The target is a DUF695 domain-containing protein from Prevotella, possibly just one domain of it.

Target sequence: MIALDISLLNQKSPYYVVQDADGDLLFETDFGVKYGISFELNEGMMNYPAYVFGILNKNGQPSPNDRKLRDTILAIIEEFFRANGGVLLYICATGDGMQKYRFHLFLRWFNTYEHRDLYEIRTLEDVMDDNTPNYGAIIVEKTHPDLELILARFDDLAAFLKKPIE

Starting binder sequence: DEDEAIEALIDEFEYNLHILGISRKQAKKIIRAIKKKAGDDYEKLERLMKKFIFYYIMGGSPEFKLYKRLFSDDDDDDDQ

Predicted structure:
């Protein structure tokens, strides 16, 4: 992953962001919630640089709706695309059973994002049938040279994941 | 019949592995691992195949790392 410009990020981000030794982005909200943000290379994504975007509440504090949190997350995503371009994958963690709520909150944040029109987004909702629904999204810049192919392949995979059990 | 349905499921899964960029050799290993775990249970086969595809797309999750270990290479030098 091309290094992020943390100084540039902090010019836009309402919460002050630092990067740790592992490359994770860290900030604390006005409500005492400590967040870690990660980008993990997806090794199997069709020869395209694709990164899994992770949002982790590191200290377990309840996190209310928070506009500064929204704007910090969007600034981090914007800096990722500025430095790296490519493909971003978002996966909602399922461990606390709140994945549907967090997924819809993220979509609301992204769909109201000032620069939303620079991107295509596709979603996976309520997939897999072991009583734990999963939610995820792919985000691709509209200027990506393989945009249509990436989206078509994702749509094919999503269709397979949604097929009923026969 | 059931055997035809299972063959069709495996073929569709194999197609999806191909579009993920997984080699034919690696795809055979993944399919063998899933069949070893699920046997001839169509619902369990489909569930594991869907889990693999979803977690492979979303890679980097703890769940995917666990699934990757479950479907790693054979314990012999067989490169099926």
């Amino acid at each position: 992953m091309i290094a992020l410009d943390i100084s540039l990020l902090n010019q836009k981000s309402p919460y002050y962001v630092v990067q740790d030794a592992d490359g994770d982005l860290l900030f604390e909200t006005d409500f005492g919630v400590k967040y870690g943000i990660s980008f993990e290379l997806n090794e199997g994504m069709m020869n395209y640089p694709a990164y899994v975007f992770g949002i982790l509440n590191k200290n377990g504090q309840p996190s209310p709706n928070d506009r500064k949190l929204r704007d910090t997350i969007l600034a981090i995503i914007e800096e990722f695309f500025r430095a790296n371009g490519g493909v971003l994958l978002y996966i909602c963690a399922t461990g606390d059973g709140m994945q549907k709520y967090r997924f819809h909150l993220f979509l609301r944040w992204f769909n109201t994002y000032e620069h939303r029109d620079l991107y295509e987004i596709r979603t996976l909702e309520d997939v897999m049938d072991d009583n734990t629904p999963n939610y995820g999204a792919i985000i691709v810049e509209k200027t990506h040279p393989d945009l249509e192919l990436i989206l078509a392949r994702f749509d094919d995979l999503a269709a397979f994941l949604k097929k009923p059990i026969e | 019949d059931e055997d035809e349905a299972i063959e069709a499921l495996i073929d569709e899964f194999e197609y999806n592995l191909h579009i993920l960029g997984i080699s034919r050799k690696q795809a055979k290993k993944i399919i063998r691992a899933i069949k070893k775990k699920a046997g001839d249970d169509y619902e369990k086969l489909e569930r594991l195949m869907k889990k693999f595809i979803f977690y492979y797309i979303m890679g980097g999750s703890p769940e995917f790392k666990l699934y990757k270990r479950l479907f790693s290479d054979d314990d012999d030098d067989d490169d099926q």

All structures and outcomes here are computed predictions, untested by experiment.

In the binder's third helix, Lys50 touches target Leu161 and hydrogen-bonds to the backbone of target Lys163. What does p.Lys50Ala do? It is predicted to weaken binding, and no reliable pose emerges. Alanine probably lacks both the reach and the donor group for that bond. The starting design remains the parent, the best design so far.

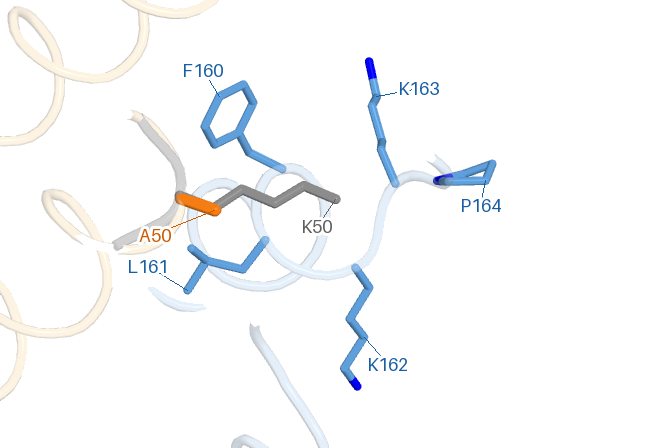
p.Lys50Ala, overlaid on the parent's pose near target Leu161 and Lys163, with the old side chain gray, the new one orange and target residues blue. The close-ups each come from a single predicted structure, whose polar contacts are dashed; the description keeps to bonds found in a majority of the models.

How does p.Asn16Ala fare, given that this first-helix asparagine lies against target Leu157 and Phe160? The candidate is predicted to bind more tightly and becomes the parent. Ala16 only grazes Leu157, while binder Tyr55 gains a hydrogen bond to target Asp129. Removing a polar amide from a hydrophobic surface may let the helix settle.

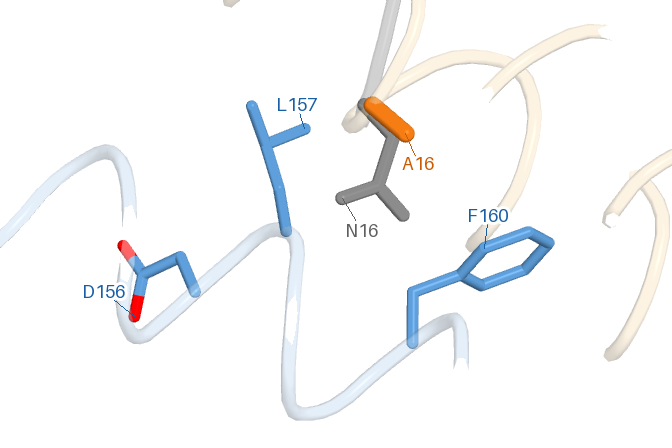
p.Asn16Ala beside target Asp156, Leu157 and Phe160.

Binder Ile53, in the third helix, contacts target Phe160 and Leu161. What follows from p.Ile53Ala? This is a poorer predicted binder, so the parent stays. Ala53 keeps Phe160 but loses Leu161, suggesting that a methyl group underfills the space.

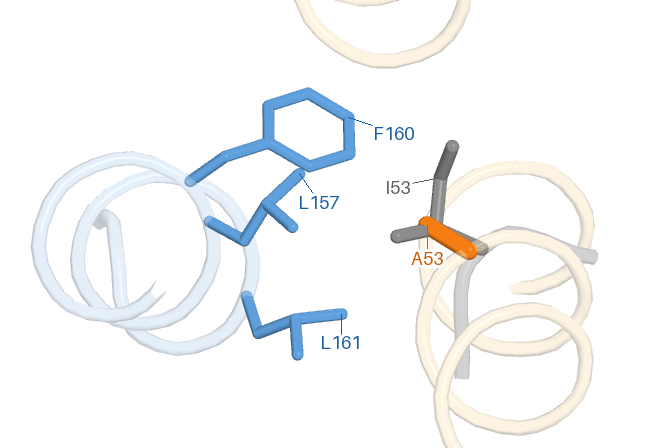
p.Ile53Ala near target Leu157, Phe160 and Leu161.

What about p.Tyr15Gln, p.Leu20Tyr and p.Gly59Asn together? In the first helix, Tyr15 hydrogen-bonds to target Asp156 and Leu20 meets target Leu157, while the loop residue Gly59 brushes target Val52 and Ile91. The trio is predicted to weaken binding greatly and is dropped. With no dependable pose, the contacts cannot show which mutation is responsible.

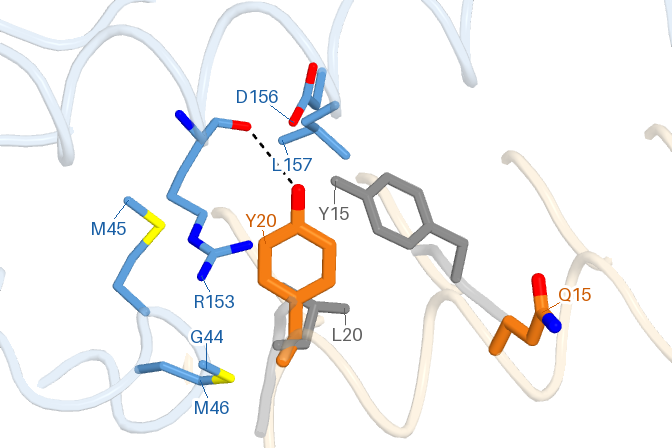
p.Leu20Tyr and p.Tyr15Gln near target Met45, Asp156 and Leu157.

Binder Ile53 rests on target Phe160 and Leu161, and binder Met58, further along the helix, on target Ile91. How do p.Ile53Trp and p.Met58Val perform? The candidate is a much poorer predicted binder, lacks a credible pose and is set aside. Tryptophan may crowd its site, or valine may fall short of Ile91.

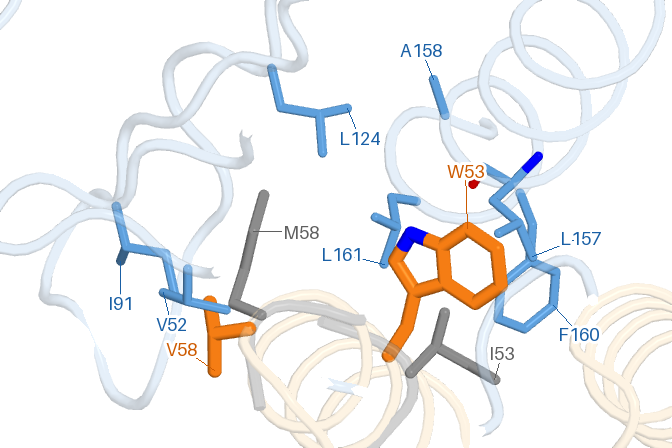
p.Met58Val and p.Ile53Trp, overlaid on the parent's pose near target Ile91, Phe160 and Leu161.

What happens with p.Ile30Ala, p.Glu43Lys and p.Met58Phe? Ile30, in the second helix, has no consistent target contact; in the third, Glu43 touches target Ile165 and Met58 touches target Ile91. The combination is predicted to strengthen binding, and all three mutations carry forward. Ala30 and Lys43 make no lasting contact, but Phe58 nestles among target Leu89, Tyr90, Ile91, Leu124, Gly136 and Phe154. A ring filling this largely hydrophobic pocket is a plausible explanation, though it is not tested alone.

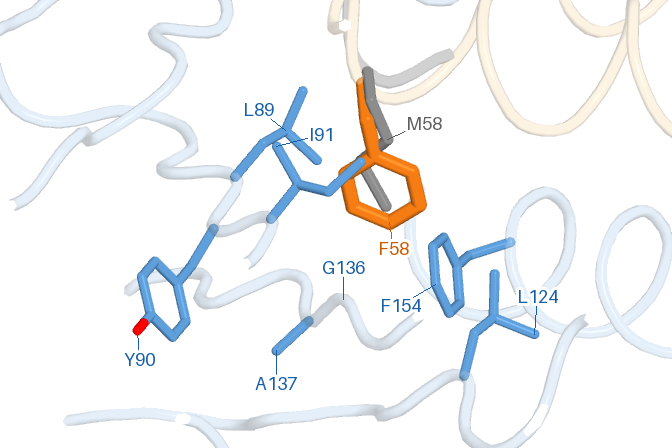
p.Met58Phe among target Leu89, Ile91, Leu124 and Phe154.

Binder Glu46, in the third helix, skims target Lys163, and binder Gly59 skims target Asn42. Where do p.Glu46Leu and p.Gly59Arg lead? This candidate is predicted to bind much more tightly and takes over as parent. Leu46 lies against target Phe160, Lys163 and Ile165, and Arg59 hydrogen-bonds to Asn42. Leucine probably suits that mostly nonpolar surface better than a carboxylate, but either mutation could supply the gain.

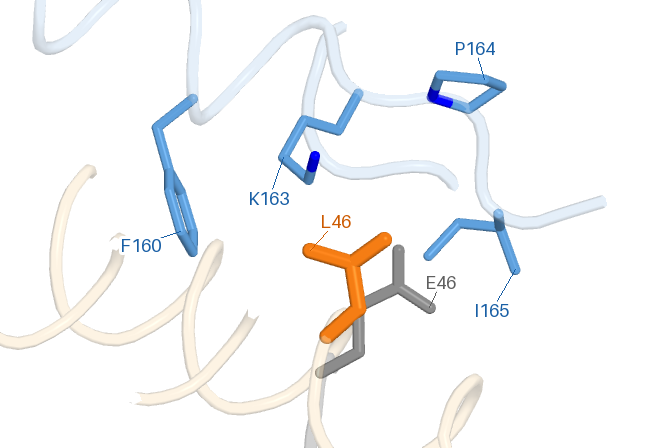
p.Glu46Leu beside target Phe160, Lys163 and Ile165.

How does the binder respond to p.Ile19Trp, p.Lys51Asn and p.Ile53Ser? Ile19, in the first helix, contacts target Arg153 and Leu157. Lys51 touches target Met128 and forms a salt bridge with target Asp130, while Ile53 covers target Phe160 and Leu161. Predicted binding is far weaker, and the parent stands. Trp19 loses Leu157, Asn51 trades the salt bridge for a hydrogen bond to target Asp129, and Ser53 scarcely reaches its neighbors. Lost hydrophobic contact and charge pairing may both matter.

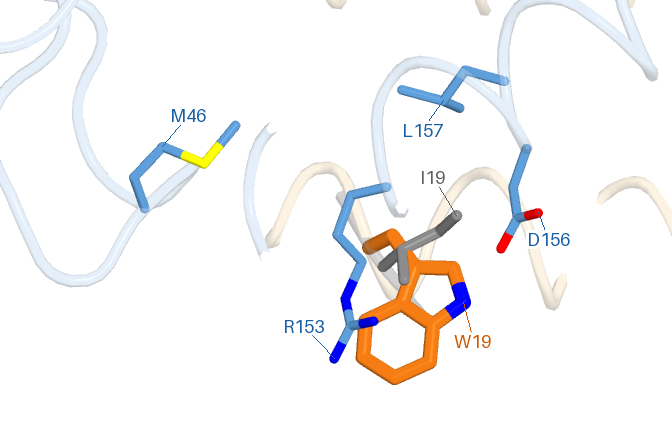
p.Ile19Trp near target Arg153 and Leu157.

Binder Leu20 sits against target Leu157. What is the effect of p.Leu20Phe alone? It is predicted to weaken binding sharply and is discarded. Phe20 adds contacts with target Gly44 and Met45, but binder Ile19, Phe54 and Phe58 lose target Leu157, Leu124 and Gly136, respectively. The ring may push the binder out of its snug fit.

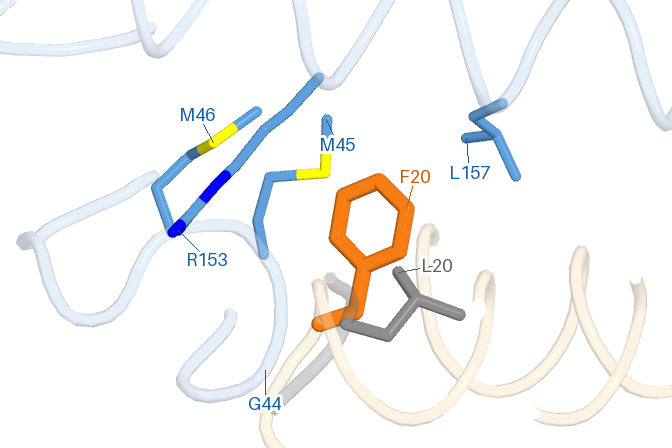
p.Leu20Phe near target Gly44, Met45 and Leu157.

And p.Ala16Tyr, where the binder's alanine lightly brushes target Leu157? The candidate is predicted to bind more weakly, leaving the parent in place. Tyr16 reaches target Asp156, Leu157 and Phe160, yet binder Phe58 loses target Gly136. Since alanine also outperforms asparagine here, the position seems to favor a small side chain.

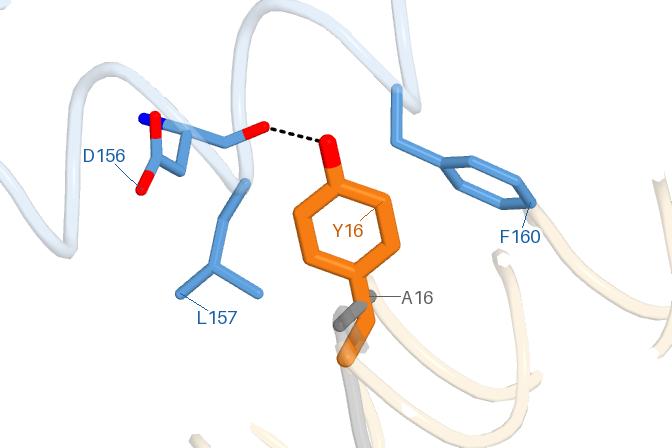
p.Ala16Tyr beside target Asp156, Leu157 and Phe160.

What comes of p.Ile19Tyr, p.Lys50Trp and p.Arg59His? Ile19 meets target Arg153 and Leu157, Lys50 hydrogen-bonds to the backbone of target Leu161 and Lys163, and Arg59 bonds to target Asn42. The result is a far poorer predicted binder with no trustworthy pose, and it is not kept. Tryptophan is unlikely to reproduce lysine's backbone bonds, though the other mutations may contribute.

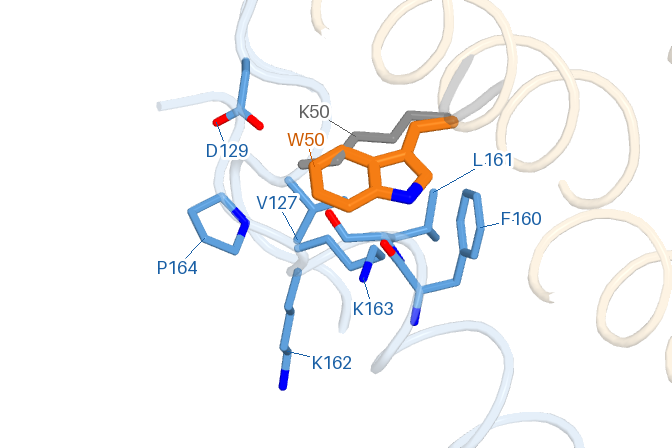
p.Lys50Trp, overlaid on the parent's pose near target Phe160, Leu161 and Lys163.

How do p.Glu12Arg, p.Leu46Lys and p.Lys50Glu play out? Glu12, in the first helix, touches target Phe160 and pairs with target Lys163. Leu46 covers target Phe160, Lys163 and Ile165, and Lys50 bonds to the target backbone. Together they are predicted to weaken binding, so the parent is retained. Arg12 loses the salt bridge, and Lys46 exchanges its nonpolar contacts for a hydrogen bond to the Phe160 backbone. Glu50 loses the backbone bonds and lies near target Asp126, which probably repels it.

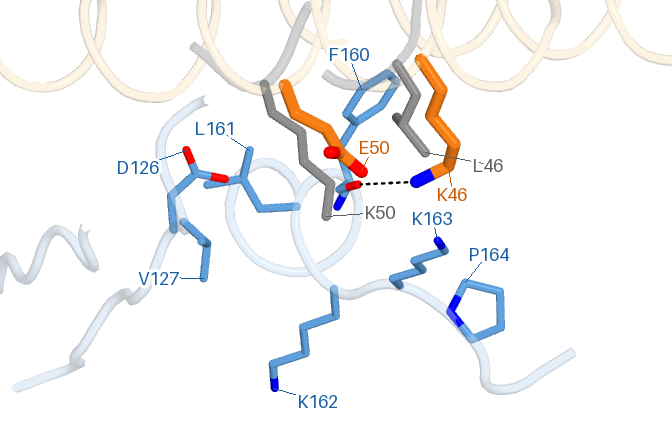
p.Lys50Glu and p.Leu46Lys near target Asp126, Phe160 and Lys163.

Binder Leu9, in the first helix, leans on target Phe160. What does p.Leu9Met bring? The candidate is a better predicted binder and becomes the parent. Met9 hardly touches Phe160, while binder Arg47 gains target Ile165 and binder Tyr55 regains a hydrogen bond to target Asp129. The local contacts do not explain the improvement.

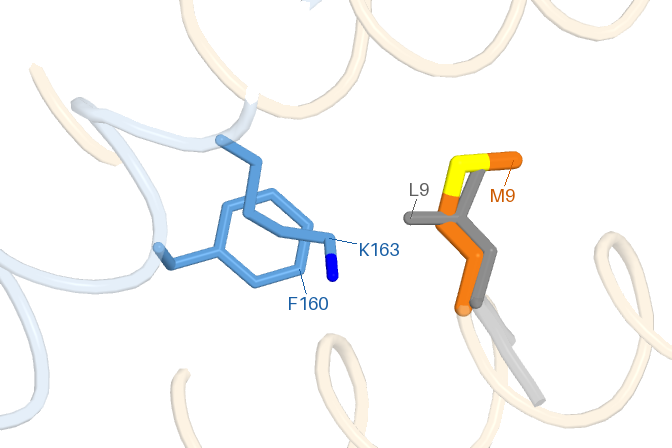
p.Leu9Met near target Phe160 and Lys163.

What is the outcome of p.Ala16Phe, p.Ile19Trp and p.Lys50Val? Ala16 grazes target Leu157, Ile19 contacts target Arg153 and Leu157 and shares a backbone hydrogen bond with target Met46, and Lys50 bonds to target Leu161 and Lys163. This candidate is predicted to bind far more weakly and is rejected. Its pose is uncertain, but crowding by two rings and loss of the lysine bonds are both plausible causes.

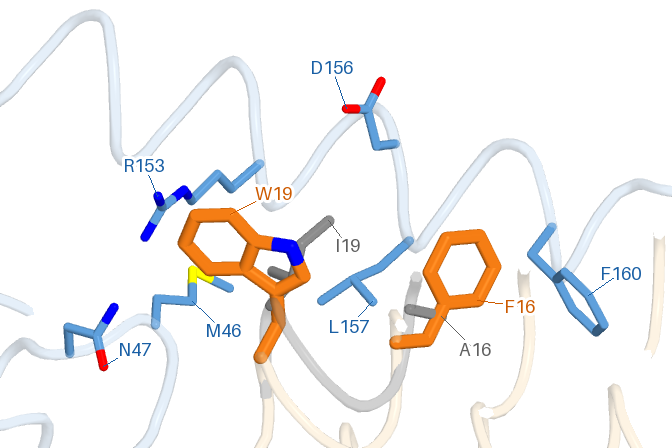
p.Ile19Trp and p.Ala16Phe, overlaid on the parent's pose near target Met46, Arg153 and Leu157.

Binder Leu20 and third-helix Ile57 both touch target Leu157, and fourth-helix Glu63 touches target Ile91. How do p.Leu20Asn, p.Ile57Ser and p.Glu63Lys fare? They are predicted to weaken binding substantially, and none is kept. Asn20 retains Leu157, Ser57 loses it, and Lys63 leaves Ile91. Binder Phe54 also loses target Ile91 and Leu124, suggesting that the hydrophobic center loosens.

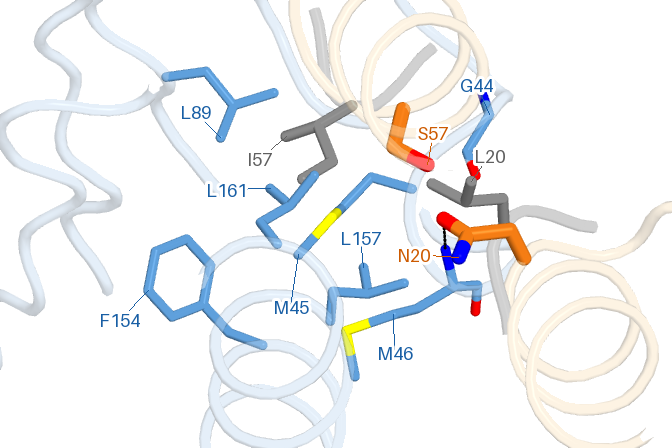
p.Ile57Ser and p.Leu20Asn near target Met45, Phe154 and Leu157.

What does p.Ile57Asn do by itself, where isoleucine touches target Leu157 and its backbone bonds to target Asn42? It yields a much poorer predicted binder, so the parent holds. Asn57 keeps the backbone bond but swaps Leu157 for target Met45. As with serine, a polar group seems ill suited to this hydrophobic spot.

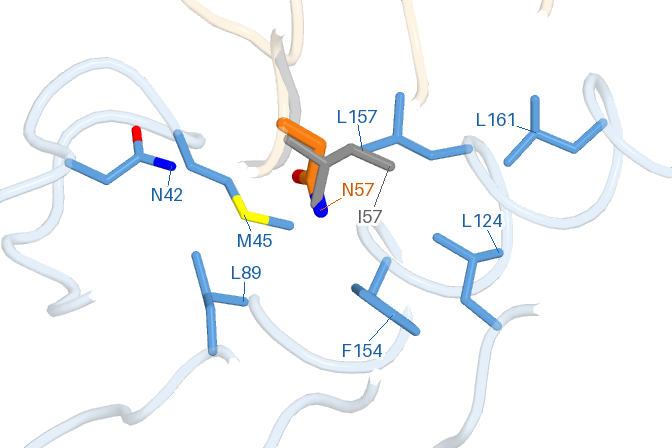
p.Ile57Asn near target Asn42, Met45 and Leu157.

The best design overall carries p.Leu9Met, p.Asn16Ala, p.Ile30Ala, p.Glu43Lys, p.Glu46Leu, p.Met58Phe and p.Gly59Arg. It is predicted to bind much more tightly than the starting design, with a confidently modelled interface.

Final binder sequence: DEDEAIEAMIDEFEYALHILGISRKQAKKAIRAIKKKAGDDYKKLLRLMKKFIFYYIFRGSPEFKLYKRLFSDDDDDDDQ

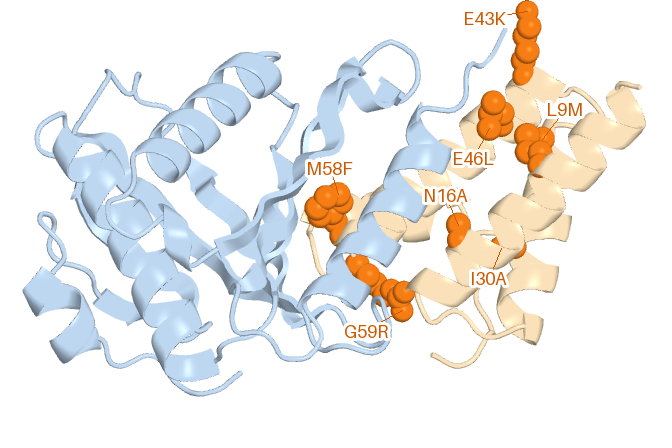
The final complex, with the target pale blue, the binder pale orange and side chains that differ from the start as orange spheres.

The predictions favor a close hydrophobic fit over target Leu157, Phe160 and Leu161, supplied by medium-sized aliphatic side chains at binder positions 19, 20, 53 and 57, with a small alanine at 16. Binder Phe54 and Phe58 cover the neighboring patch around target Ile91 and Leu124, and binder Leu46 reaches target Ile165. Around this center, the predictions favor lysine at binder position 50 for bonding to the target backbone. The best design also pairs binder Glu12 with target Lys163, binder Lys51 with target Asp129 and Asp130, and binder Arg59 with target Asn42. Support for positions 12, 19, 46, 51, 58 and 59 comes only from combined mutations, and position 54 is never varied.

The predictions argue against aromatic rings at binder positions 16 and 20, and possibly 19, and against shrinking Ile53, making position 57 polar or replacing Lys50. Extra contacts appear to be of little use when they disturb the fit elsewhere.